Q: What is the target, and where does the binder sit?

A: It is a Uma2 family endonuclease from Acidobacteriota, possibly just one domain. The binder, a nanobody, sits near its N-terminus, on a helix, a loop and neighbouring strands. All structures and binding effects here are computed, not measured.

Q: These are the sequences, each numbered sequentially, without an antibody numbering scheme.

Target: MDLAVKWQELMINPFFQDIPYKVELNKFGLILMSPASNRYGILQFKVGREIERKKKGGIIITECSILTNEGVRIAHVAWASDEFITEFGEITPYPKSPEICVEIKSTANSKAEMEEKTRLYLEKGALEVWIVDEYGKVNFFSHTGKIKKSKIVENFKL

Starting nanobody: QVQLVESGGGSVQAGGSLRLSCAASGKTLSDYNVGWFRQAPGKEREGVAALFTDTGYRYYADSVKGRFTVSLDNAKNTVYLQMNSLKPEDTALYYCAAGDKKYAGVVYPDGVAYWGQGTQVTVSA

Co-folded model of the target and the binder:
């Protein structure tokens, strides 16, 4: 099954454009749905704003779709370098992860779900994956594991 | 073991009403997304109505919006489809479905966990 093609078909389906759910695909092409919330919107904006204040160049993408090894996943916030955007533009889903992917954890998400997404984004080329936990604390990860602070966005602070 | 048993189908003249029921045993339907599909002869099975039980959001196919209503009675562990202003085009075998809350299975069949056996609805002109 070509998951990128299935993703394109979903993105033009009117049902998925106006529902209060985040939509993803697993590796078998099953459509995953999770409820959206205003907490996600607020944190997405705050994270994106702080990245732009501290990091010159590149672009912030909210609800960034990425074709991973286990299906299409949506990072709540991504930062993509100018080089990434030159290569991939507005392709949907991206075939590689932008350099930074940020996930906002809700109480409905398990720790295992966040660890899986972290692994998937790193496998697809992310340099850092950030998890904003249910208390608003930002945890940073690289291929070496958890790190104390971002090496890409100096002095990032929510 | 989980069983979904539909009832309430039958024959009706155009403009009439029917209420389909789907009683569940073995599982509590409020732990799932629930919905209704239909299949007319020679056509693919299509989603008709769904209730996303974690948010209360209801989906309806364009062809039935304003005429059909899906609901869940938790005490009876039963999902209903109220069908008003029925048209001959609504003639089909109607299936109850339950799916994991993580999937859109009650809109698309791929993620449906449990199917009923179906109940026939026939609408004559």
């Amino acid at each position: 099954m070509d998951l990128a093609v299935k993703w394109q078909e979903l993105m033009i389906n009117p049902f998925f454009q106006d529902i209060p759910y985040k939509v993803e695909l697993n590796k078998f092409g099953l459509i995953l749905m999770s409820p959206a919330s205003n907490r996600y919107g607020i944190l997405q904006f705050k994270v994106g704003r702080e990245i732009e204040r501290k990091k010159k160049g590149g672009i912030i993408i909210t609800e960034c779709s990425i074709l991973t090894n286990e299906g299409v996943r949506i990072a709540h916030v991504a930062w993509a370098s100018d080089e990434f955007i030159t290569e991939f533009g507005e392709i949907t889903p991206y075939p590689k992860s932008p350099e930074i992917c940020v996930e906002i954890k809700s109480t409905a998400n398990s720790k295992a779900e966040m660890e899986e997404k972290t692994r998937l984004y790193l496998e697809k080329g992310a340099l850092e994956v950030w998890i904003v936990d249910e208390y608003g604390k930002v945890n940073f990860f690289s291929h070496t594991g958890k790190i104390k602070k971002s090496k890409i966005v100096e002095n990032f602070k929510l | 073991q989980v069983q979904l048993v539909e009832s309430g189908g039958g024959s009706v003249q155009a403009g009439g009403s029917l209420r389909l029921s789907c009683a569940a045993s073995g599982k509590t339907l409020s732990d799932y997304n629930v919905g209704w599909f239909r299949q007319a002869p020679g056509k693919e099975r299509e989603g008709v109505a769904a209730l996303f039980t974690d948010t209360g959001y209801r989906y309806y196919a364009d062809s039935v919006k304003g005429r059909f209503t899906v609901s869940l009675d938790n005490a009876k562990n039963t999902v209903y489809l109220q069908m008003n202003s029925l048209k001959p085009e609504d003639t089909a075998l109607y299936y109850c479905a339950a799916g994991d809350k993580k999937y859109a299975g009650v809109v698309y069949p791929d993620g449906v966990a449990y199917w009923g056996q179906g109940t026939q609805v026939t609408v004559s002109a």

Does the binder mutation Tyr59Glu reduce binding?

A: Yes, predicted binding drops. Tyr59 in CDR2 packs against target Phe15, and the variant has no reliable pose. A charge may be unwelcome beside that ring.

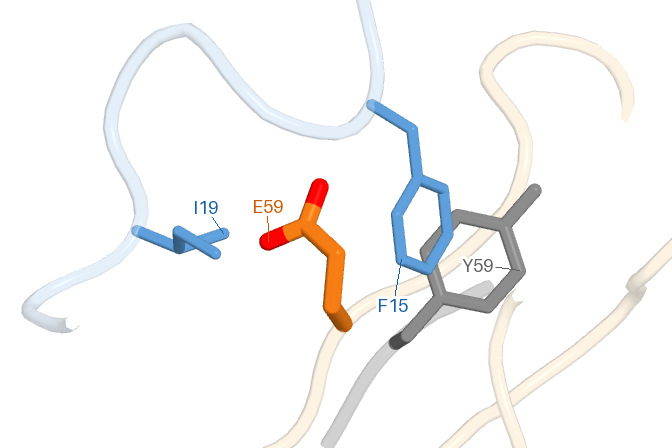
Tyr59Glu near target Phe15 and Ile19, with the old side chain gray, the new one orange and target residues blue. These views use one predicted model apiece and draw its polar contacts as dashes; the description keeps to bonds found in a majority of the models.

Q: Does Thr55Val impair binding?

A: Yes, modelled binding is impaired. Thr55 in CDR2 both packs against and hydrogen-bonds to target Tyr21. The variant cannot be placed with confidence, but valine is similar in shape, so the missing hydroxyl is the likely cause.

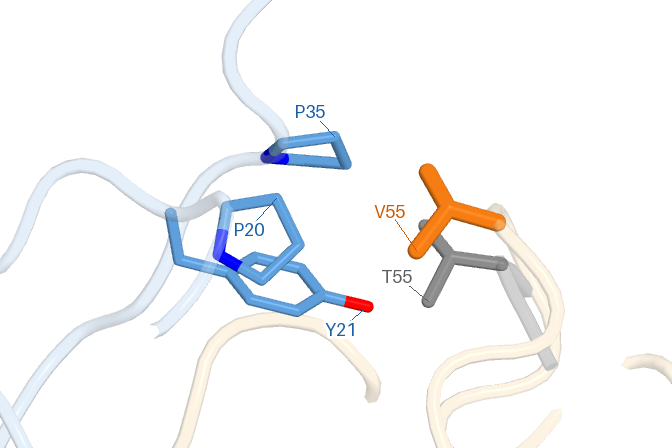
Thr55Val near target Pro20, Tyr21 and Pro35.

Q: Is binding preserved, improved or reduced following Ala104Leu?

A: Reduced, in the prediction, with no dependable pose. Ala104 in CDR3 nestles against target Ile31 and Met33 and makes a backbone hydrogen bond with Ile31. Leucine may be too bulky for that close approach.

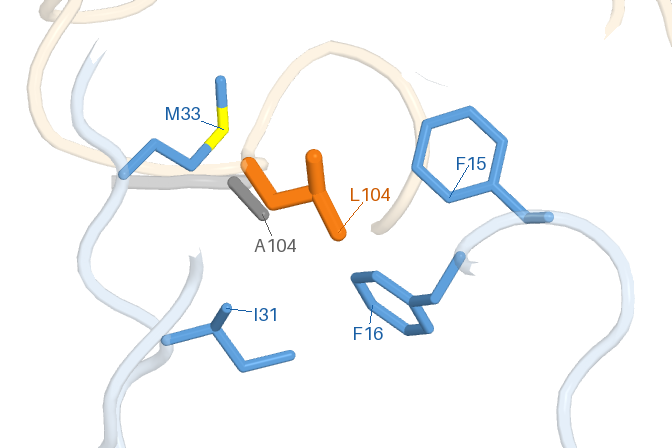
Ala104Leu among target Phe15, Phe16, Ile31 and Met33.

Q: Could Val107Thr give a tighter hold?

A: No, a looser hold is expected, and the pose becomes uncertain. Val107 in CDR3 rests on target Phe15, where a hydroxyl probably suits less well than a methyl. The starting design remains the current lead.

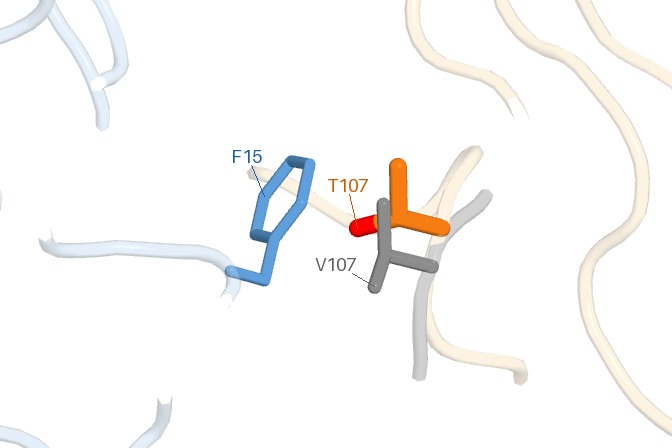
Val107Thr beside target Phe15.

Q: Predict the outcome of Tyr103Leu on complex formation.

A: Complex formation is predicted to be favoured, and this variant becomes the current lead. Tyr103 in CDR3 lies against target Leu30 and Leu32, while leucine keeps only Leu32. Contacts alone do not explain the gain.

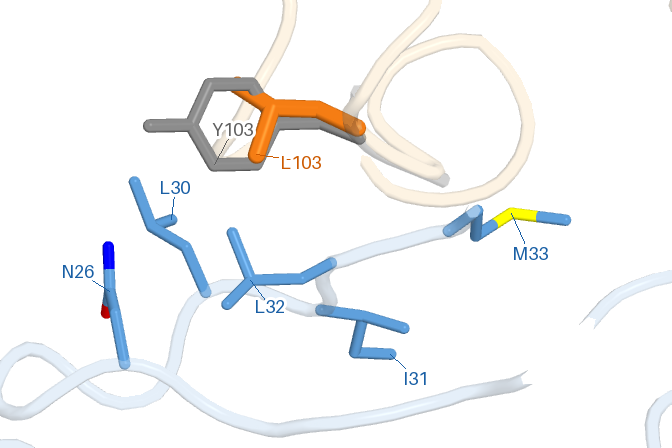
Tyr103Leu near target Leu30, Ile31, Leu32 and Met33.

Q: Say whether Lys102Asn/Gly111Phe hurts or helps.

A: It hurts predicted binding badly, leaving no credible pose. Both positions are in CDR3. Lys102 makes a backbone hydrogen bond with target Met33 and a salt bridge with target Glu113, while Gly111 only grazes target Leu30. Asparagine cannot form the salt bridge and phenylalanine adds bulk, so either could be responsible.

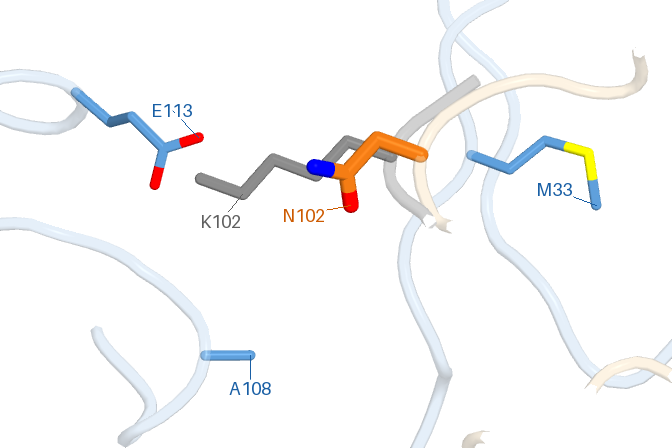
Lys102Asn near target Met33 and Glu113.

Q: Does Gly111Glu reduce binding?

A: Yes, computed binding falls. Glutamate replaces a flexible glycine at the edge of target Leu30 with a charged side chain. Without a trustworthy pose, the cause is unclear.

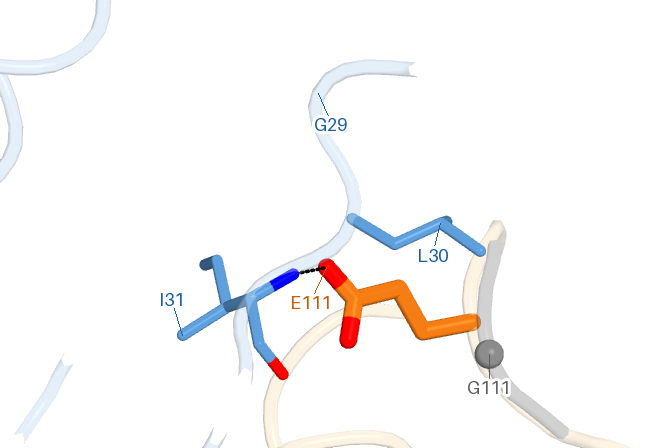
Gly111Glu near target Gly29, Leu30 and Ile31.

Q: Does Tyr57Thr/Tyr59Gln impair binding?

A: No, it improves predicted binding, and both mutations join the current lead. In CDR2, Thr57 keeps tyrosine's contacts with target Ile19 and Pro20 but gives up Phe15. Gln59 still lies against Phe15, adds Ile19 and hydrogen-bonds to the backbone of target Gln17. Its neutral amide can donate such a bond, which the earlier glutamate could not.

Nearby, binder Ala50 reaches Phe15, and Thr55 gains Pro20 and a backbone hydrogen bond to Tyr21. Binder Phe52 loses Phe15, and Leu103 loosens from Leu32. The smaller side chains may let CDR2 settle differently, though neither mutation can take the credit alone.

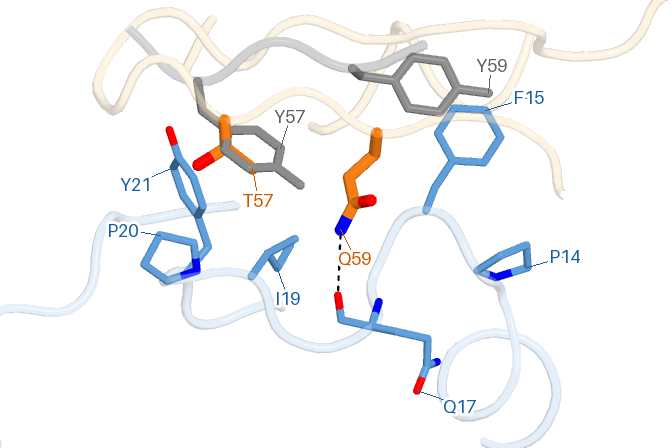
Tyr57Thr/Tyr59Gln near target Phe15, Gln17, Ile19 and Pro20.

Q: Is binding preserved, improved or reduced following Leu103Trp/Tyr108Leu?

A: Sharply reduced, by prediction, with no convincing pose. Leu103 only brushes target Ile31, Leu32 and Met33, while Tyr108 in CDR3 packs against Ile31 and hydrogen-bonds to target Asn13. Tryptophan may crowd the strand, and leucine cannot make tyrosine's hydrogen bond. The two effects cannot be separated.

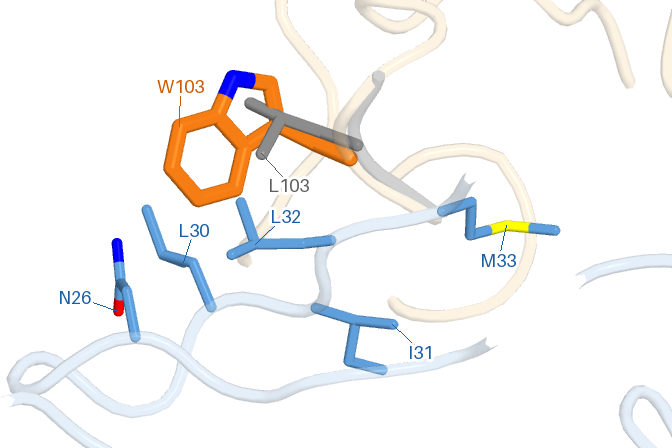
Leu103Trp near target Leu30, Ile31, Leu32 and Met33.

Q: Could Phe52Tyr give a tighter hold?

A: No, the modelled hold is far looser, and no reliable pose emerges. Phe52 in CDR2 sits among target Ile19, Tyr21 and Met33. This largely nonpolar patch may offer neither room nor a partner for the added hydroxyl.

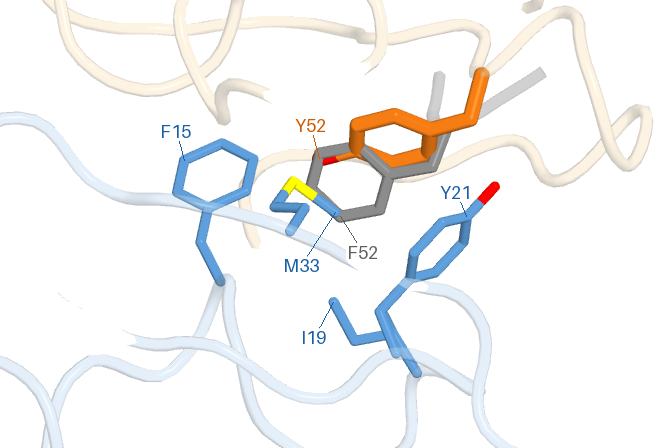
Phe52Tyr among target Phe15, Ile19, Tyr21 and Met33.

Q: Predict the outcome of Gly111Glu on complex formation, this time in the current lead.

A: Complex formation is predicted to be favoured, and the mutation is kept. Where glycine skims target Leu30, glutamate packs against target Ile31 and hydrogen-bonds to its backbone. Binder Leu103 also regains Leu32. The only difference from the earlier attempt is Tyr57Thr/Tyr59Gln, which may position the binder so that glutamate can reach the strand.

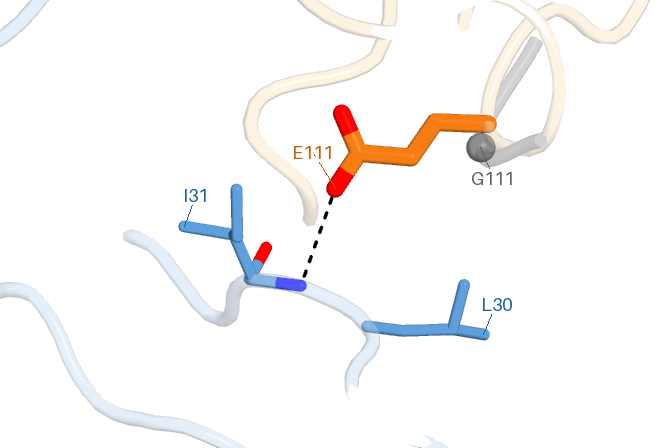
Gly111Glu beside target Leu30 and Ile31.

Q: Say whether Leu103Gly/Tyr108Phe hurts or helps.

A: It hurts predicted binding. Gly103 gives up the packing on target Leu32 and hardly meets Ile31 and Met33. Phe108 keeps target Leu10 and Ile31 and adds Phe16, but loses the hydrogen bond to Asn13. Binder Ala104 and Glu111 both lose their hydrogen bonds to Ile31, and Ala104 slips off Met33. CDR3 seems to loosen, through either mutation or both.

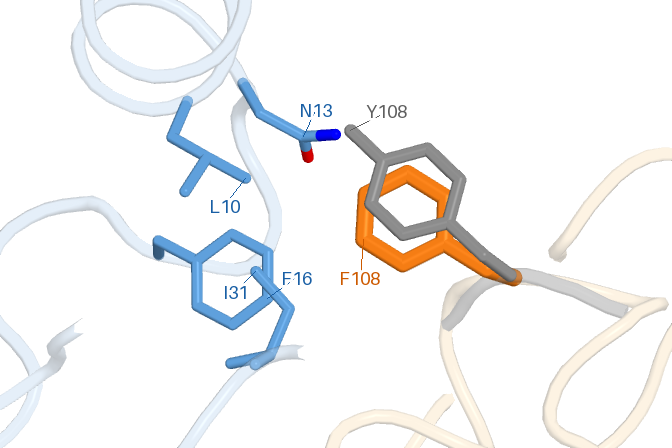
Tyr108Phe near target Leu10, Asn13, Phe16 and Ile31.

Q: Does Phe52Lys reduce binding?

A: Yes, predicted binding falls steeply, and the complex cannot be modelled confidently. Phe52 here rests on target Tyr21 and Met33. Lysine trades its ring for a charge, and together with the tyrosine result this suggests a preference for a nonpolar side chain.

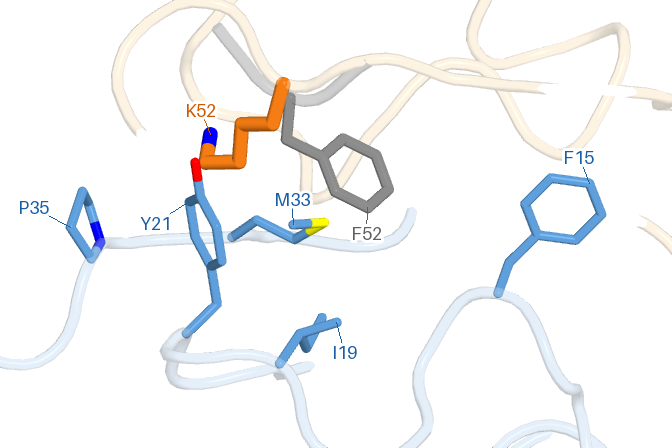
Phe52Lys laid onto the earlier design's pose, near target Ile19, Tyr21 and Met33.

Q: Does Lys101Arg/Ala104Pro impair binding?

A: Yes, computed binding is severely impaired, with no dependable pose. Lys101 in CDR3 has only a glancing contact with target Met33, whereas Ala104 fits against Phe16, Ile31 and Met33 and bonds to the Ile31 backbone. Proline lacks a backbone NH and restricts the loop, making it the likelier cause, though arginine is not tested alone.

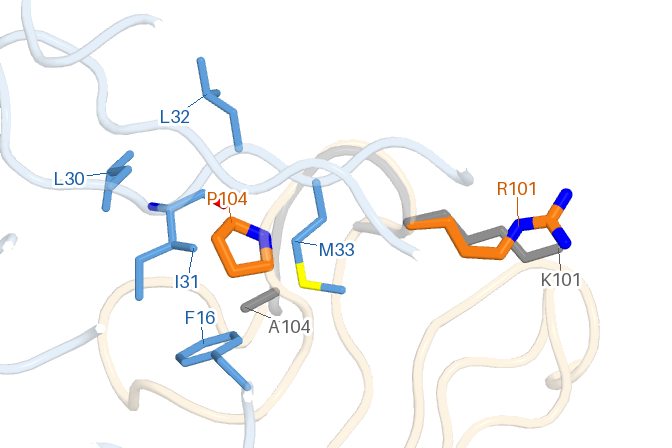
Lys101Arg/Ala104Pro laid onto the earlier design's pose, near target Phe16, Ile31 and Met33.

Q: Is binding preserved, improved or reduced following Thr57Gly/Tyr108Glu?

A: Greatly reduced, in the prediction, and the pose is unresolved. Glycine removes the side chain lying against target Ile19 and Pro20. Glutamate puts a charge where Tyr108 covers target Leu10 and Ile31 and bonds to Asn13. Either could be costly.

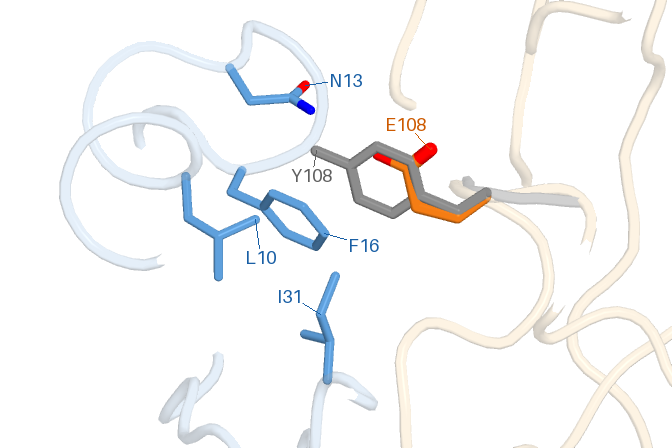
Tyr108Glu laid onto the earlier design's pose, near target Leu10, Asn13, Phe16 and Ile31.

Q: Could Val107Gly/Glu111Lys give a tighter hold?

A: No, a much looser hold is expected, without a credible pose. Glycine strips away Val107's packing on target Phe15 and Phe16. Lysine reverses the charge of Glu111 and cannot accept a hydrogen bond from the Ile31 backbone. Their shares of the loss are unknown.

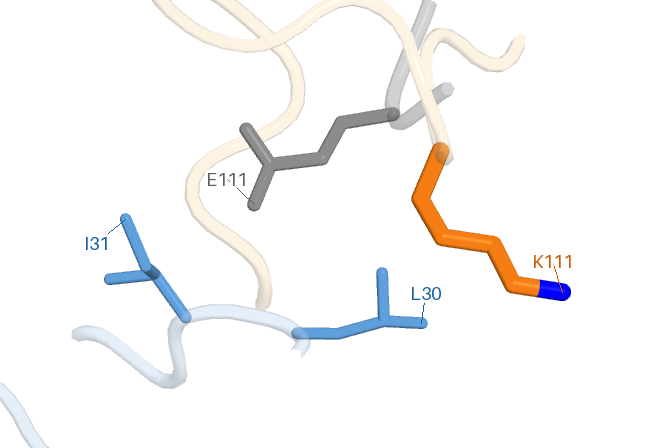
Glu111Lys beside target Leu30 and Ile31.

Q: Which design is best overall?

A: The one carrying Tyr57Thr/Tyr59Gln/Tyr103Leu/Gly111Glu. It is predicted to bind far better than the start, with moderate confidence in its interface.

Final nanobody: QVQLVESGGGSVQAGGSLRLSCAASGKTLSDYNVGWFRQAPGKEREGVAALFTDTGTRQYADSVKGRFTVSLDNAKNTVYLQMNSLKPEDTALYYCAAGDKKLAGVVYPDEVAYWGQGTQVTVSA

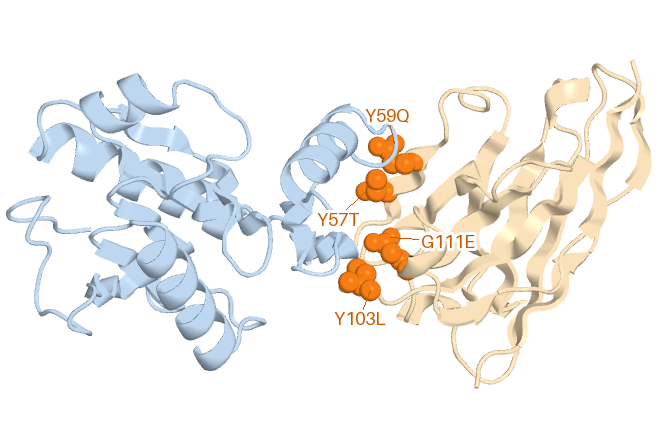
The final complex, with the target pale blue, the binder pale orange and side chains that differ from the start as orange spheres.

Q: What does this target want from a binder?

A: The predictions favour nonpolar packing secured by well-placed hydrogen bonds. In CDR2, they favour Phe52 against target Tyr21 and Met33, and a hydroxyl at binder position 55 for Tyr21. Thr57 and Gln59, as a pair, suit the target loop from Phe15 to Pro20.

In CDR3, they favour backbone bonds from Lys102 and a small Ala104 to target Met33 and Ile31, with Leu103 on Leu32. Nonpolar Val107 covers target Phe15 and Phe16, and Tyr108 offers a ring to Leu10 and Ile31 and a hydroxyl to Asn13. Glu111 adds a bond to Ile31, but is favoured only alongside the CDR2 pair.

They disfavour added polarity at binder positions 52 and 107, losing the hydroxyl at 55, glutamate at 59 and bulk at 104. Proline at 104 and replacing Tyr108 also look risky, though that evidence comes only from paired mutations.